# Reshaping an antibody against a plasmid-related protein

The target was a small plasmid-related protein from Salinisphaeraceae, possibly one domain of a longer chain. Its binding site combined helical surfaces with a short loop, and the binder was an antibody Fv.

Target sequence: MRTEEILVERYGAYLTLEQLADMLHREPQSLRTSLNQETNALAPLARLRRKIGRRMYFRAADVAAFMEGEHA

Starting design: VH: EVKLVESGGGLVQPGGSRKLSCAASGFTFSSYPMAWVRQAPGKGPEWVAFIDIYSHVKYYADTVTGRFTISRENAKNTLYLEMSSLRSEDTAMYYCARVLHYGGGAGWMDYWGQGTSVTVSS VL: DVVMTQTPLSLPVSLGDQASISCRSSQSLLSSYGDNALHWYLQKPGQSPKLLIYKASNRFSGVPDRFSGSGSGTDFTLKISRVEAEDLGVYFCSQGFDFPITFGGGTKLEIK

Predicted complex (target, then binder):
């Protein structure tokens, strides 16, 4: 099963901050801080966030590409 | 009965390489994140590496980043630690551990193996 | 990195005594979910560490009820109400709030 398919099955087409934290094994408050501050490890993912109302979301396709891109 | 058995340790020269294995049984290995933890003689434990169930997320202690690689073969119920550029400070007992968590965060290690000893000595 | 400080380093006891071990973290371990990411392990001589308490106060399977954990935020305590010979060894606290996972320096519970 491909990475994107796994994420969609587990979380849906979009991940909330809490779901992204679950996937990354990060504490949500720490992850929010990292995404709101410039950090090299998460900068590509932070640039892919989407805003729906006041909440941030991440497309499962974008998260999958980020995860696979670190294999280079 | 959850069982974790490490192997592959031994004596190695500085700058050398070693690959550790951890054989898991008594649980659904593919459903649990795993970690390596080491303990130098007379010291407390030091977390070394973490891998999630899909091998998508890997984390390393700063002391080993760039030199160690964690991996798993879920079909073989086996966790690995590839160690390179070994130093005397890497001398330790190496344990594999099963990781639990709820929600985000790093979690805790509910079952540990008996360990395999790595000695880096000239 | 979160620094974990345990006291005392050595705790001599007589069998049947109550024992108390302190663990302090350099930052709060209270998670977004209301749980404290503080865990206790016991390492008996010649053995690997074994989980005793997770999330500050939850006893792991098979751990006797004479073990109890308490505390929140930065200050945590492990108590043993009546020490038995099988309880002797080194106790470690650990935080699993976020990576890197870190451990305290240990407390050796030993016979007077």
């Amino acid at each position: 099963m491909r990475t994107e398919e796994i994420l969609v099955e587990r979380y849906g087409a979009y991940l909330t901050l809490e779901q992204l934290a679950d996937m990354l094994h990060r504490e949500p408050q720490s992850l929010r801080t990292s995404l709101n501050q410039e950090t090299n490890a998460l900068a590509p993912l932070a640039r892919l966030r989407r805003k729906i109302g006041r909440r941030m979301y991440f497309r499962a396709a974008d998260v999958a590409a980020f995860m696979e891109g670190e294999h280079a | 009965e959850v069982k974790l058995v490490e192997s592959g340790g031994g004596l190695v020269q500085p700058g050398g390489s070693r690959k550790l294995s951890c054989a898991a049984s008594g649980f659904t290995f593919s459903s649990y994140p795993m970690a390596w933890v080491r303990q130098a003689p007379g010291k407390g434990p030091e977390w070394v590496a973490f891998i999630d169930i899909y091998s998508h997320v890997k984390y390393y202690a700063d002391t080993v980043t760039g030199r160690f690689t964690i991996s798993r073969e879920n079909a073989k119920n086996t966790l690995y630690l590839e160690m390179s550029s070994l130093r005397s400070e890497d001398t330790a007992m190496y344990y594999c551990a099963r990781v639990l968590h709820y929600g985000g965060g790093a979690g805790w290690m509910d079952y540990w193996g008996q360990g395999t000893s790595v000695t880096v000595s000239s | 990195d979160v620094v974990m400080t345990q006291t005392p380093l050595s705790l001599p006891v007589s069998l049947g005594d109550q024992a108390s071990i302190s663990c302090r973290s350099s930052q709060s371990l209270l998670s977004s979910y209301g749980d404290n990411a503080l865990h206790w392990y016991l390492q008996k001589p010649g053995q690997s560490p074994k989980l005793l308490i997770y999330k500050a106060s939850n006893r792991f399977s098979g751990v006797p009820d004479r073990f109890s954990g308490s505390g929140s935020g930065t200050d945590f305590t492990l108590k043993i109400s009546r020490v038995e010979a099988e309880d002797l060894g080194v106790y470690f606290c650990s935080q699993g709030f976020d990576f890197p996972i870190t451990f305290g320096g240990g407390t050796k519970l030993e016979i007077k």

Numbering is sequential along each chain. Binder residues are marked VH or VL, and unmarked residues belong to the target. Every structure and effect described here was predicted by computer, and none was measured. Each trial modified the incumbent, the best design so far, and was compared with it.

## Trial 1

The first substitutions were VH p.Tyr54Asn/p.Ser55Val/p.Gly105Ser. VH Tyr54 had rested against Ile6, VH Ser55 had grazed His71, and VH Gly105 had shared a backbone hydrogen bond with Arg26.

The calculation disfavored the trio. The asparagine only brushed Met67, the valine made no lasting contact, and the new serine's backbone bonded to His25. VH His56 also let go of Thr3. Weaker packing against that helix may have contributed.

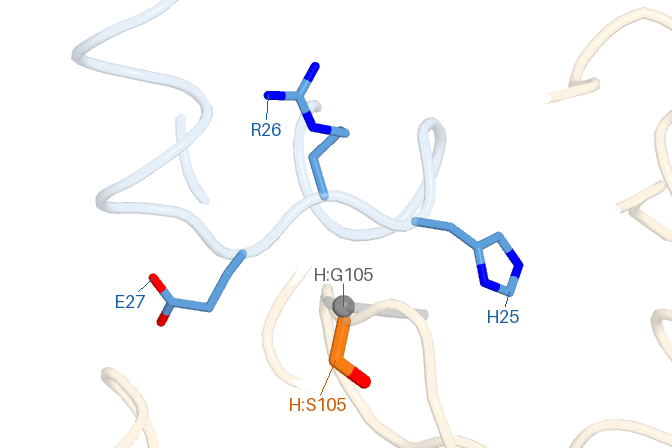
VH p.Gly105Ser beside His25, Arg26 and Glu27, with the old side chain gray, the new one orange and target residues blue. Here and below, any dashes link polar atoms that lie close in one sampled model; the description keeps to bonds found in a majority of the models.

## Trial 2

VH p.His56Phe replaced a histidine that hydrogen-bonded to Thr3 and lay against Thr3 and Met67.

This was favored and became the incumbent. The phenylalanine packed against Thr3 and Ile6, while its backbone bonded to His71. A nonpolar ring probably suited this largely hydrophobic patch better than a polar one.

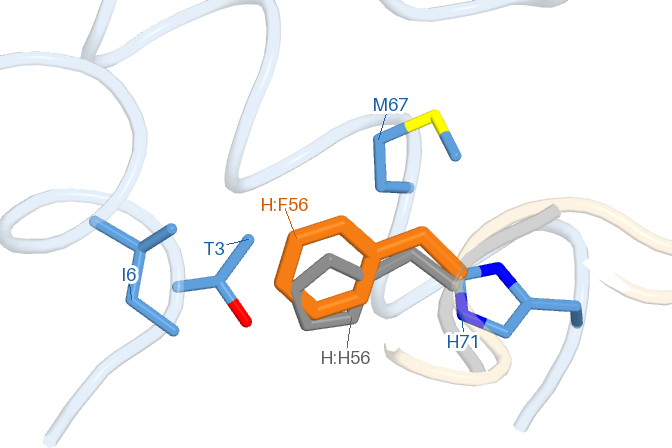
VH p.His56Phe with Thr3, Ile6, Met67 and His71.

## Trial 3

VH p.Phe50Gly/p.Gly103Leu/p.Gly105Asn changed a ring touching His25, a glycine skimming Asp22 and the glycine bonded to Arg26.

The calculation strongly disfavored the combination and could not place the antibody reliably. Removing the ring or restricting the flexible CDR-H3 loop could each have been responsible.

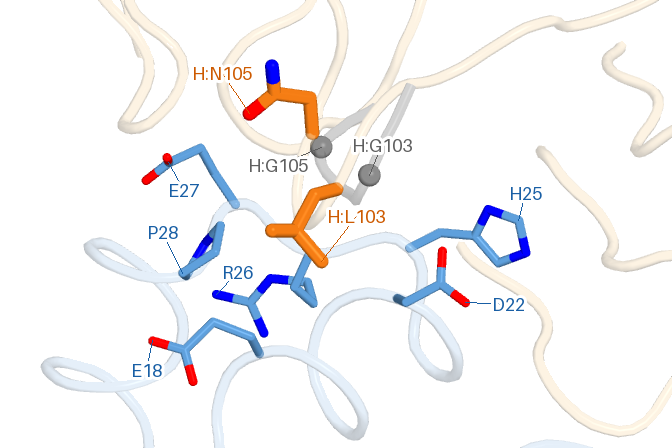
VH p.Gly103Leu/p.Gly105Asn overlaid on the incumbent's pose, near Asp22, His25 and Arg26.

## Trial 4

VH p.His101Lys altered a residue that both packed against His25 and hydrogen-bonded to it.

The calculation was indifferent, so the histidine stayed. Lysine reproduced both interactions, suggesting that a ring was unnecessary here.

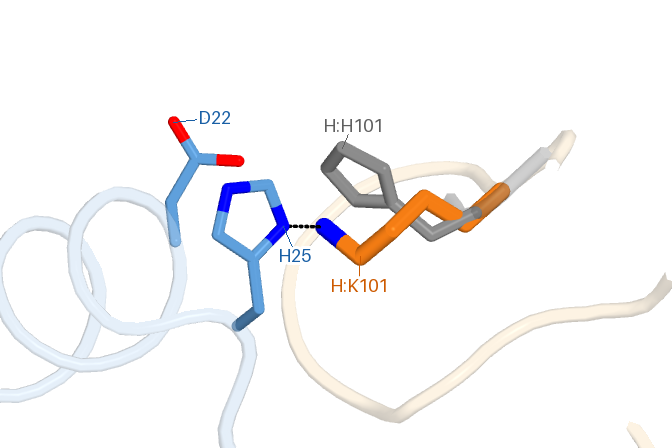
VH p.His101Lys with Asp22 and His25.

## Trial 5

In VH p.Tyr59Arg, the outgoing tyrosine had leaned on Leu24 and bonded to its backbone.

Neither version was clearly favored, and tyrosine was retained. Arginine kept the hydrogen bond but brought a positive charge close to Arg26. The preserved bond may explain why it was tolerated.

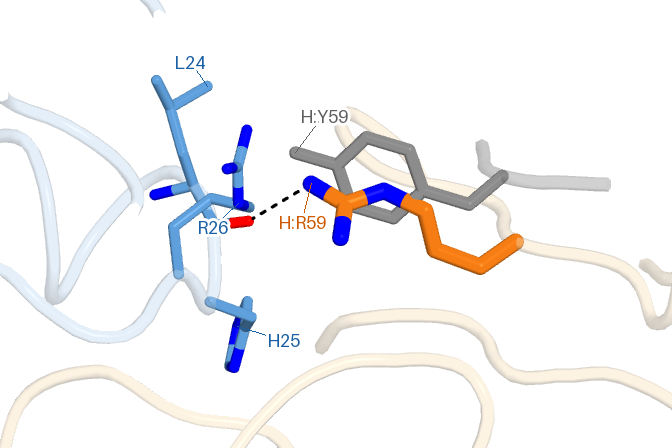
VH p.Tyr59Arg with Leu24, His25 and Arg26.

## Trial 6

VH p.Gly105Tyr put a large side chain on the residue whose backbone bonded to Arg26.

It was heavily disfavored. The tyrosine lay against Glu27, backbone bonding shifted to VH Gly104, and VL Ser32 lost touch with Pro28. The loop probably needed glycine's small size or flexibility to sit comfortably.

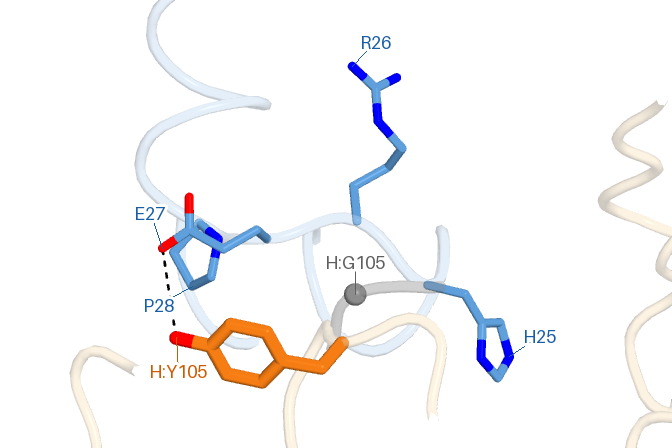
VH p.Gly105Tyr beside the stretch from His25 to Pro28.

## Trial 7

Next came VH p.Tyr54Phe/p.Phe56His/p.Gly105Arg. The two original rings had covered Ile6, with VH Phe56 also reaching Thr3 and His71, and the glycine had bonded to Arg26.

This set was strongly disfavored, with no dependable binding geometry. It undid trial 2 and again replaced VH Gly105, giving two plausible causes.

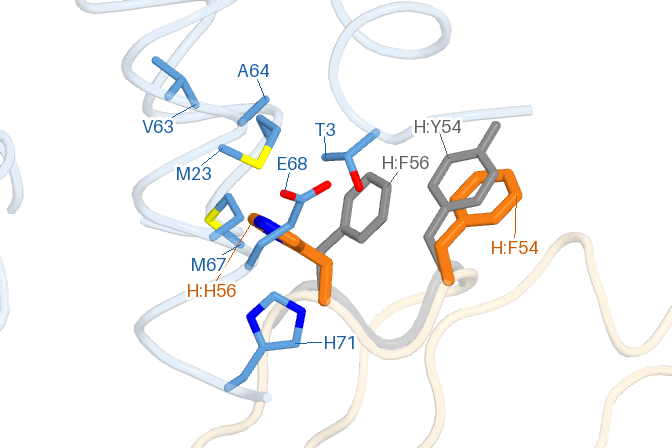
VH p.Tyr54Phe/p.Phe56His overlaid on the incumbent's pose, near Thr3, Met23, Met67 and His71.

## Trial 8

VH p.Pro33Asp/p.Gly103His was combined with VL p.Tyr33Trp. The proline had contacted His25, the glycine had brushed Asp22, and the tyrosine had rested on Pro28.

The calculation came down firmly against the variant. Its placement was too uncertain for contacts to explain the result.

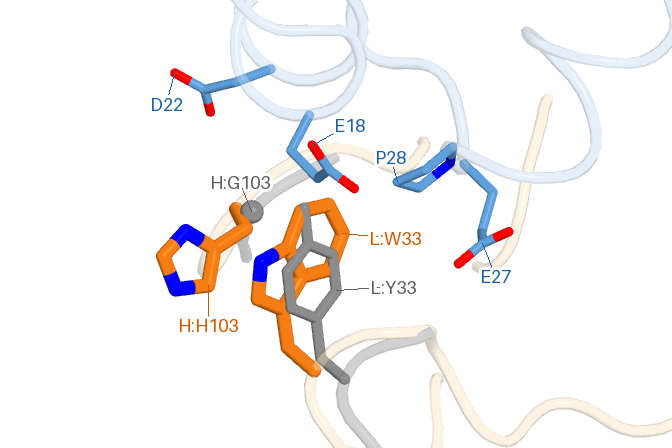
VH p.Gly103His and VL p.Tyr33Trp with Glu18, Asp22, Glu27 and Pro28.

## Trial 9

VH p.Phe50Ile/p.Asp52Tyr accompanied VL p.Leu30Ile. VH Phe50 had pressed against His25, while VH Asp52 and VL Leu30 had only grazed His25 and Gln29, respectively.

The incumbent was favored by a wide margin. The tyrosine reached His25, but neither isoleucine held a contact. VH Pro33 lost His25, VH Phe56 lost Ile6, and VH Gly105 lost its bond to Arg26, suggesting that the whole fit had shifted.

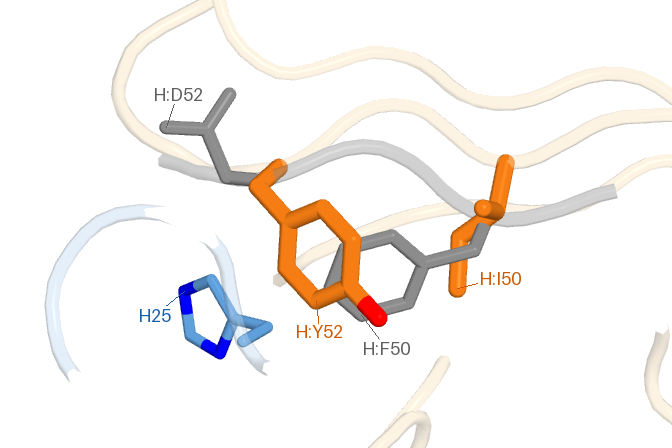
VH p.Phe50Ile/p.Asp52Tyr around His25.

## Trial 10

This trial joined VH p.Val57Leu/p.Ala106Ser with VL p.Ser31Asp. The valine had nestled against Met23 and Leu24. The alanine had skimmed His25, and the serine Glu27 and Gln29.

Together they were sharply disfavored. Leucine contacted Leu24, His25 and Met67, VH Ser106 still only skimmed His25, and VL Phe99 lost that residue. The aspartate sat against Glu27, so charge repulsion was one possible cost, and leucine's extra bulk another.

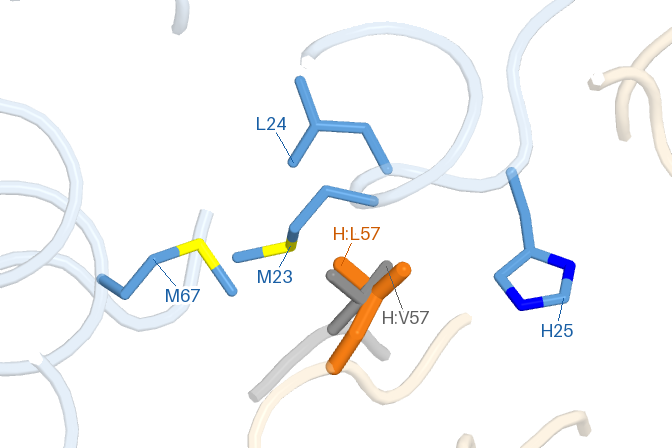
VH p.Val57Leu with Met23, Leu24, His25 and Met67.

## Trial 11

VL p.Tyr33Asp exchanged the ring resting on Pro28 for a short acidic side chain.

The calculation disfavored it. Aspartate found no stable partner, and VL Ser32 also slipped off Pro28. Proline's nonpolar ring was probably better served by tyrosine's flat face.

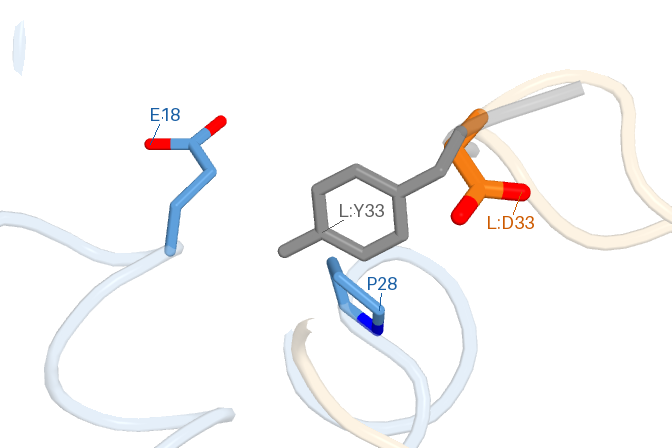
VL p.Tyr33Asp with Glu18 and Pro28.

## Trial 12

VH p.Tyr54Phe/p.His101Lys was paired with VL p.Phe99Trp. The tyrosine had touched Ile6, and the other two residues had flanked His25, the histidine with a hydrogen bond.

The calculation favored this variant, and all three substitutions were carried forward. Phenylalanine kept Ile6, lysine stayed against His25 while forming a salt bridge with Asp22, and tryptophan bonded to the His25 backbone. The new polar links plausibly helped, although lysine alone had made no difference in trial 4.

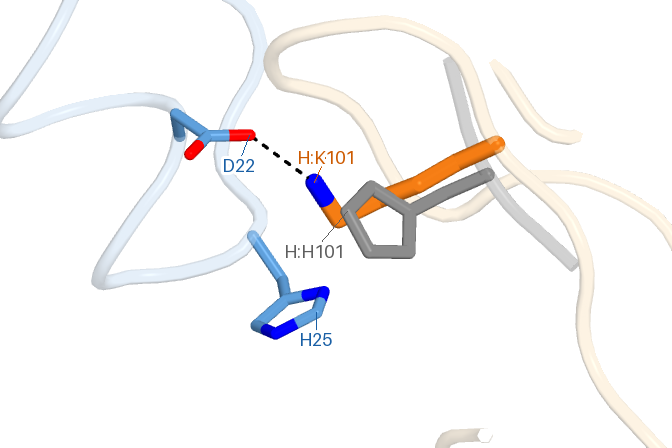
VH p.His101Lys with Asp22 and His25.

## Trial 13

VH p.Asp52Trp/p.Trp108Val came with VL p.Ala37Val. Of the original residues, only the aspartate had a steady target contact, with His25.

These were favored too, making a new incumbent. VH Trp52 packed against Arg10, Tyr11 and Met23, and VH Phe56 added Leu7, Met23 and Met67. Neither new valine engaged the target, and some contacts disappeared, including the bond between VH Gly105 and Arg26. Broader hydrophobic packing was the likeliest benefit, though indirect effects of the valines remained possible.

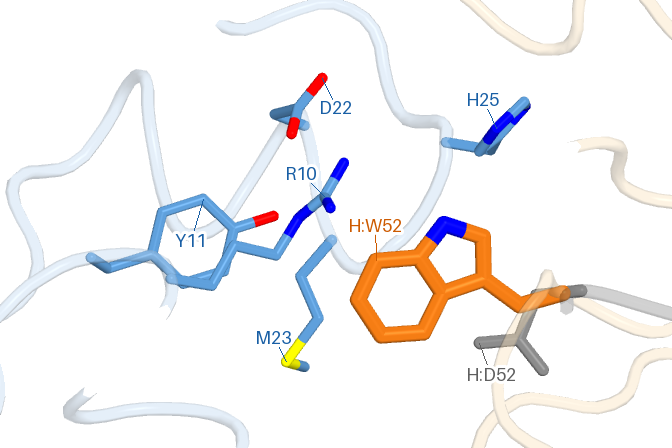
VH p.Asp52Trp with Arg10, Tyr11, Met23 and His25.

## Trial 14

VH p.Val57Ile added one carbon to a side chain touching Met23 and Met67.

The calculation strongly disfavored it. Isoleucine kept Met67 but lost Met23. As with leucine in trial 10, the larger side chain may have fitted poorly in a snug space.

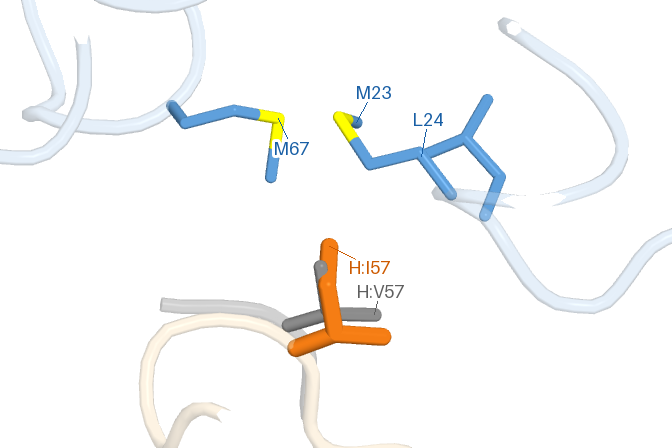
VH p.Val57Ile with Met23, Leu24 and Met67.

## Trial 15

VH p.Phe56His restored the starting residue where phenylalanine now contacted Thr3, Ile6, Leu7, Met23 and Met67.

The reversal was heavily disfavored. Histidine merely brushed Thr3 and Met67, and VH Val57 lost Met23. Together with trial 2, this pointed to a need for a hydrophobic ring.

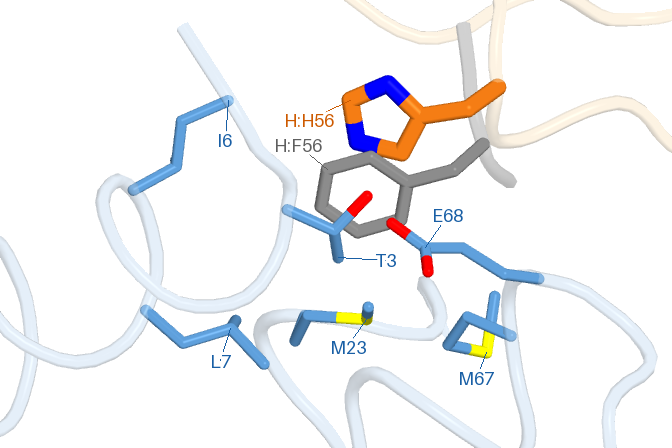
VH p.Phe56His with Thr3, Ile6, Leu7, Met23 and Met67.

## Trial 16

VL p.Ser31Asn/p.Phe97Ile/p.Trp99Glu replaced two residues lying against Glu27, plus the tryptophan that packed against His25 and bonded to its backbone.

The set was strongly disfavored and yielded no trustworthy arrangement. Losing two aromatic rings beside the target's loop may have removed too much support.

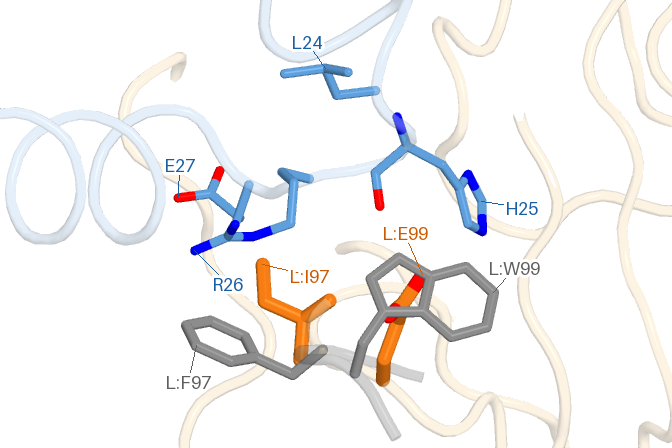
VL p.Phe97Ile/p.Trp99Glu beside the stretch from Leu24 to Glu27.

## Trial 17

VH p.Phe50Tyr/p.Gly104Asn/p.Ala106Lys changed the ring against His25, a glycine grazing Glu27 and Pro28, and an alanine whose backbone bonded to His25.

The calculation greatly favored the incumbent, and the variant's position was unresolved. Crowding around the target's loop was a possible, unconfirmed cause.

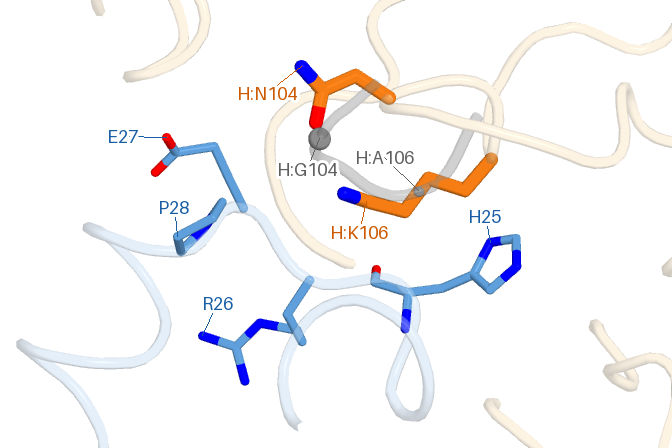
VH p.Gly104Asn/p.Ala106Lys overlaid on the incumbent's pose, beside His25 through Pro28.

## The resulting design

The best design came from trial 13. It carried VH p.Asp52Trp/p.Tyr54Phe/p.His56Phe/p.His101Lys/p.Trp108Val and VL p.Ala37Val/p.Phe99Trp. The calculation favored it far above the start and modelled its interface with confidence.

Final design: VH: EVKLVESGGGLVQPGGSRKLSCAASGFTFSSYPMAWVRQAPGKGPEWVAFIWIFSFVKYYADTVTGRFTISRENAKNTLYLEMSSLRSEDTAMYYCARVLKYGGGAGVMDYWGQGTSVTVSS VL: DVVMTQTPLSLPVSLGDQASISCRSSQSLLSSYGDNVLHWYLQKPGQSPKLLIYKASNRFSGVPDRFSGSGSGTDFTLKISRVEAEDLGVYFCSQGFDWPITFGGGTKLEIK

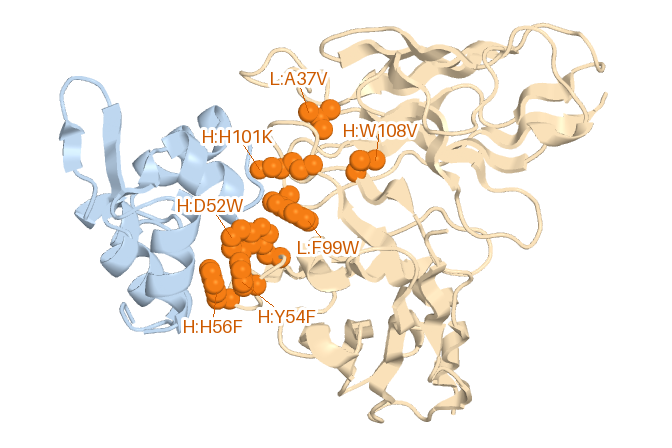
The final complex, with the target pale blue, the binder pale orange and side chains that differ from the start as orange spheres.

## What this target wants

The predictions favored hydrophobic cover for the helical patch around Ile6, Leu7, Tyr11, Met23 and Met67. Phenylalanine at VH 56 and valine at VH 57 had the clearest support, with VH Trp52 and VH Phe54 extending the surface.

At the target's loop, the favored design surrounded His25 with VH Pro33, VH Phe50, VH Lys101 and VL Trp99, and laid VL Tyr33 on Pro28 and VL Phe97 on Glu27. Opposite charges paired VH Lys101 with Asp22 and VL Asp98 with Arg26. Hydrogen bonds ran from VH Tyr59 to Leu24, VH Ala106 to His25 and VL Ser32 to Glu27.

The predictions argued against histidine at VH 56, extra bulk at VH 57 or VH 105, and aspartate at VL 33. Every variant replacing VH Phe50 or a CDR-H3 glycine was also disfavored, although most changed several residues at once.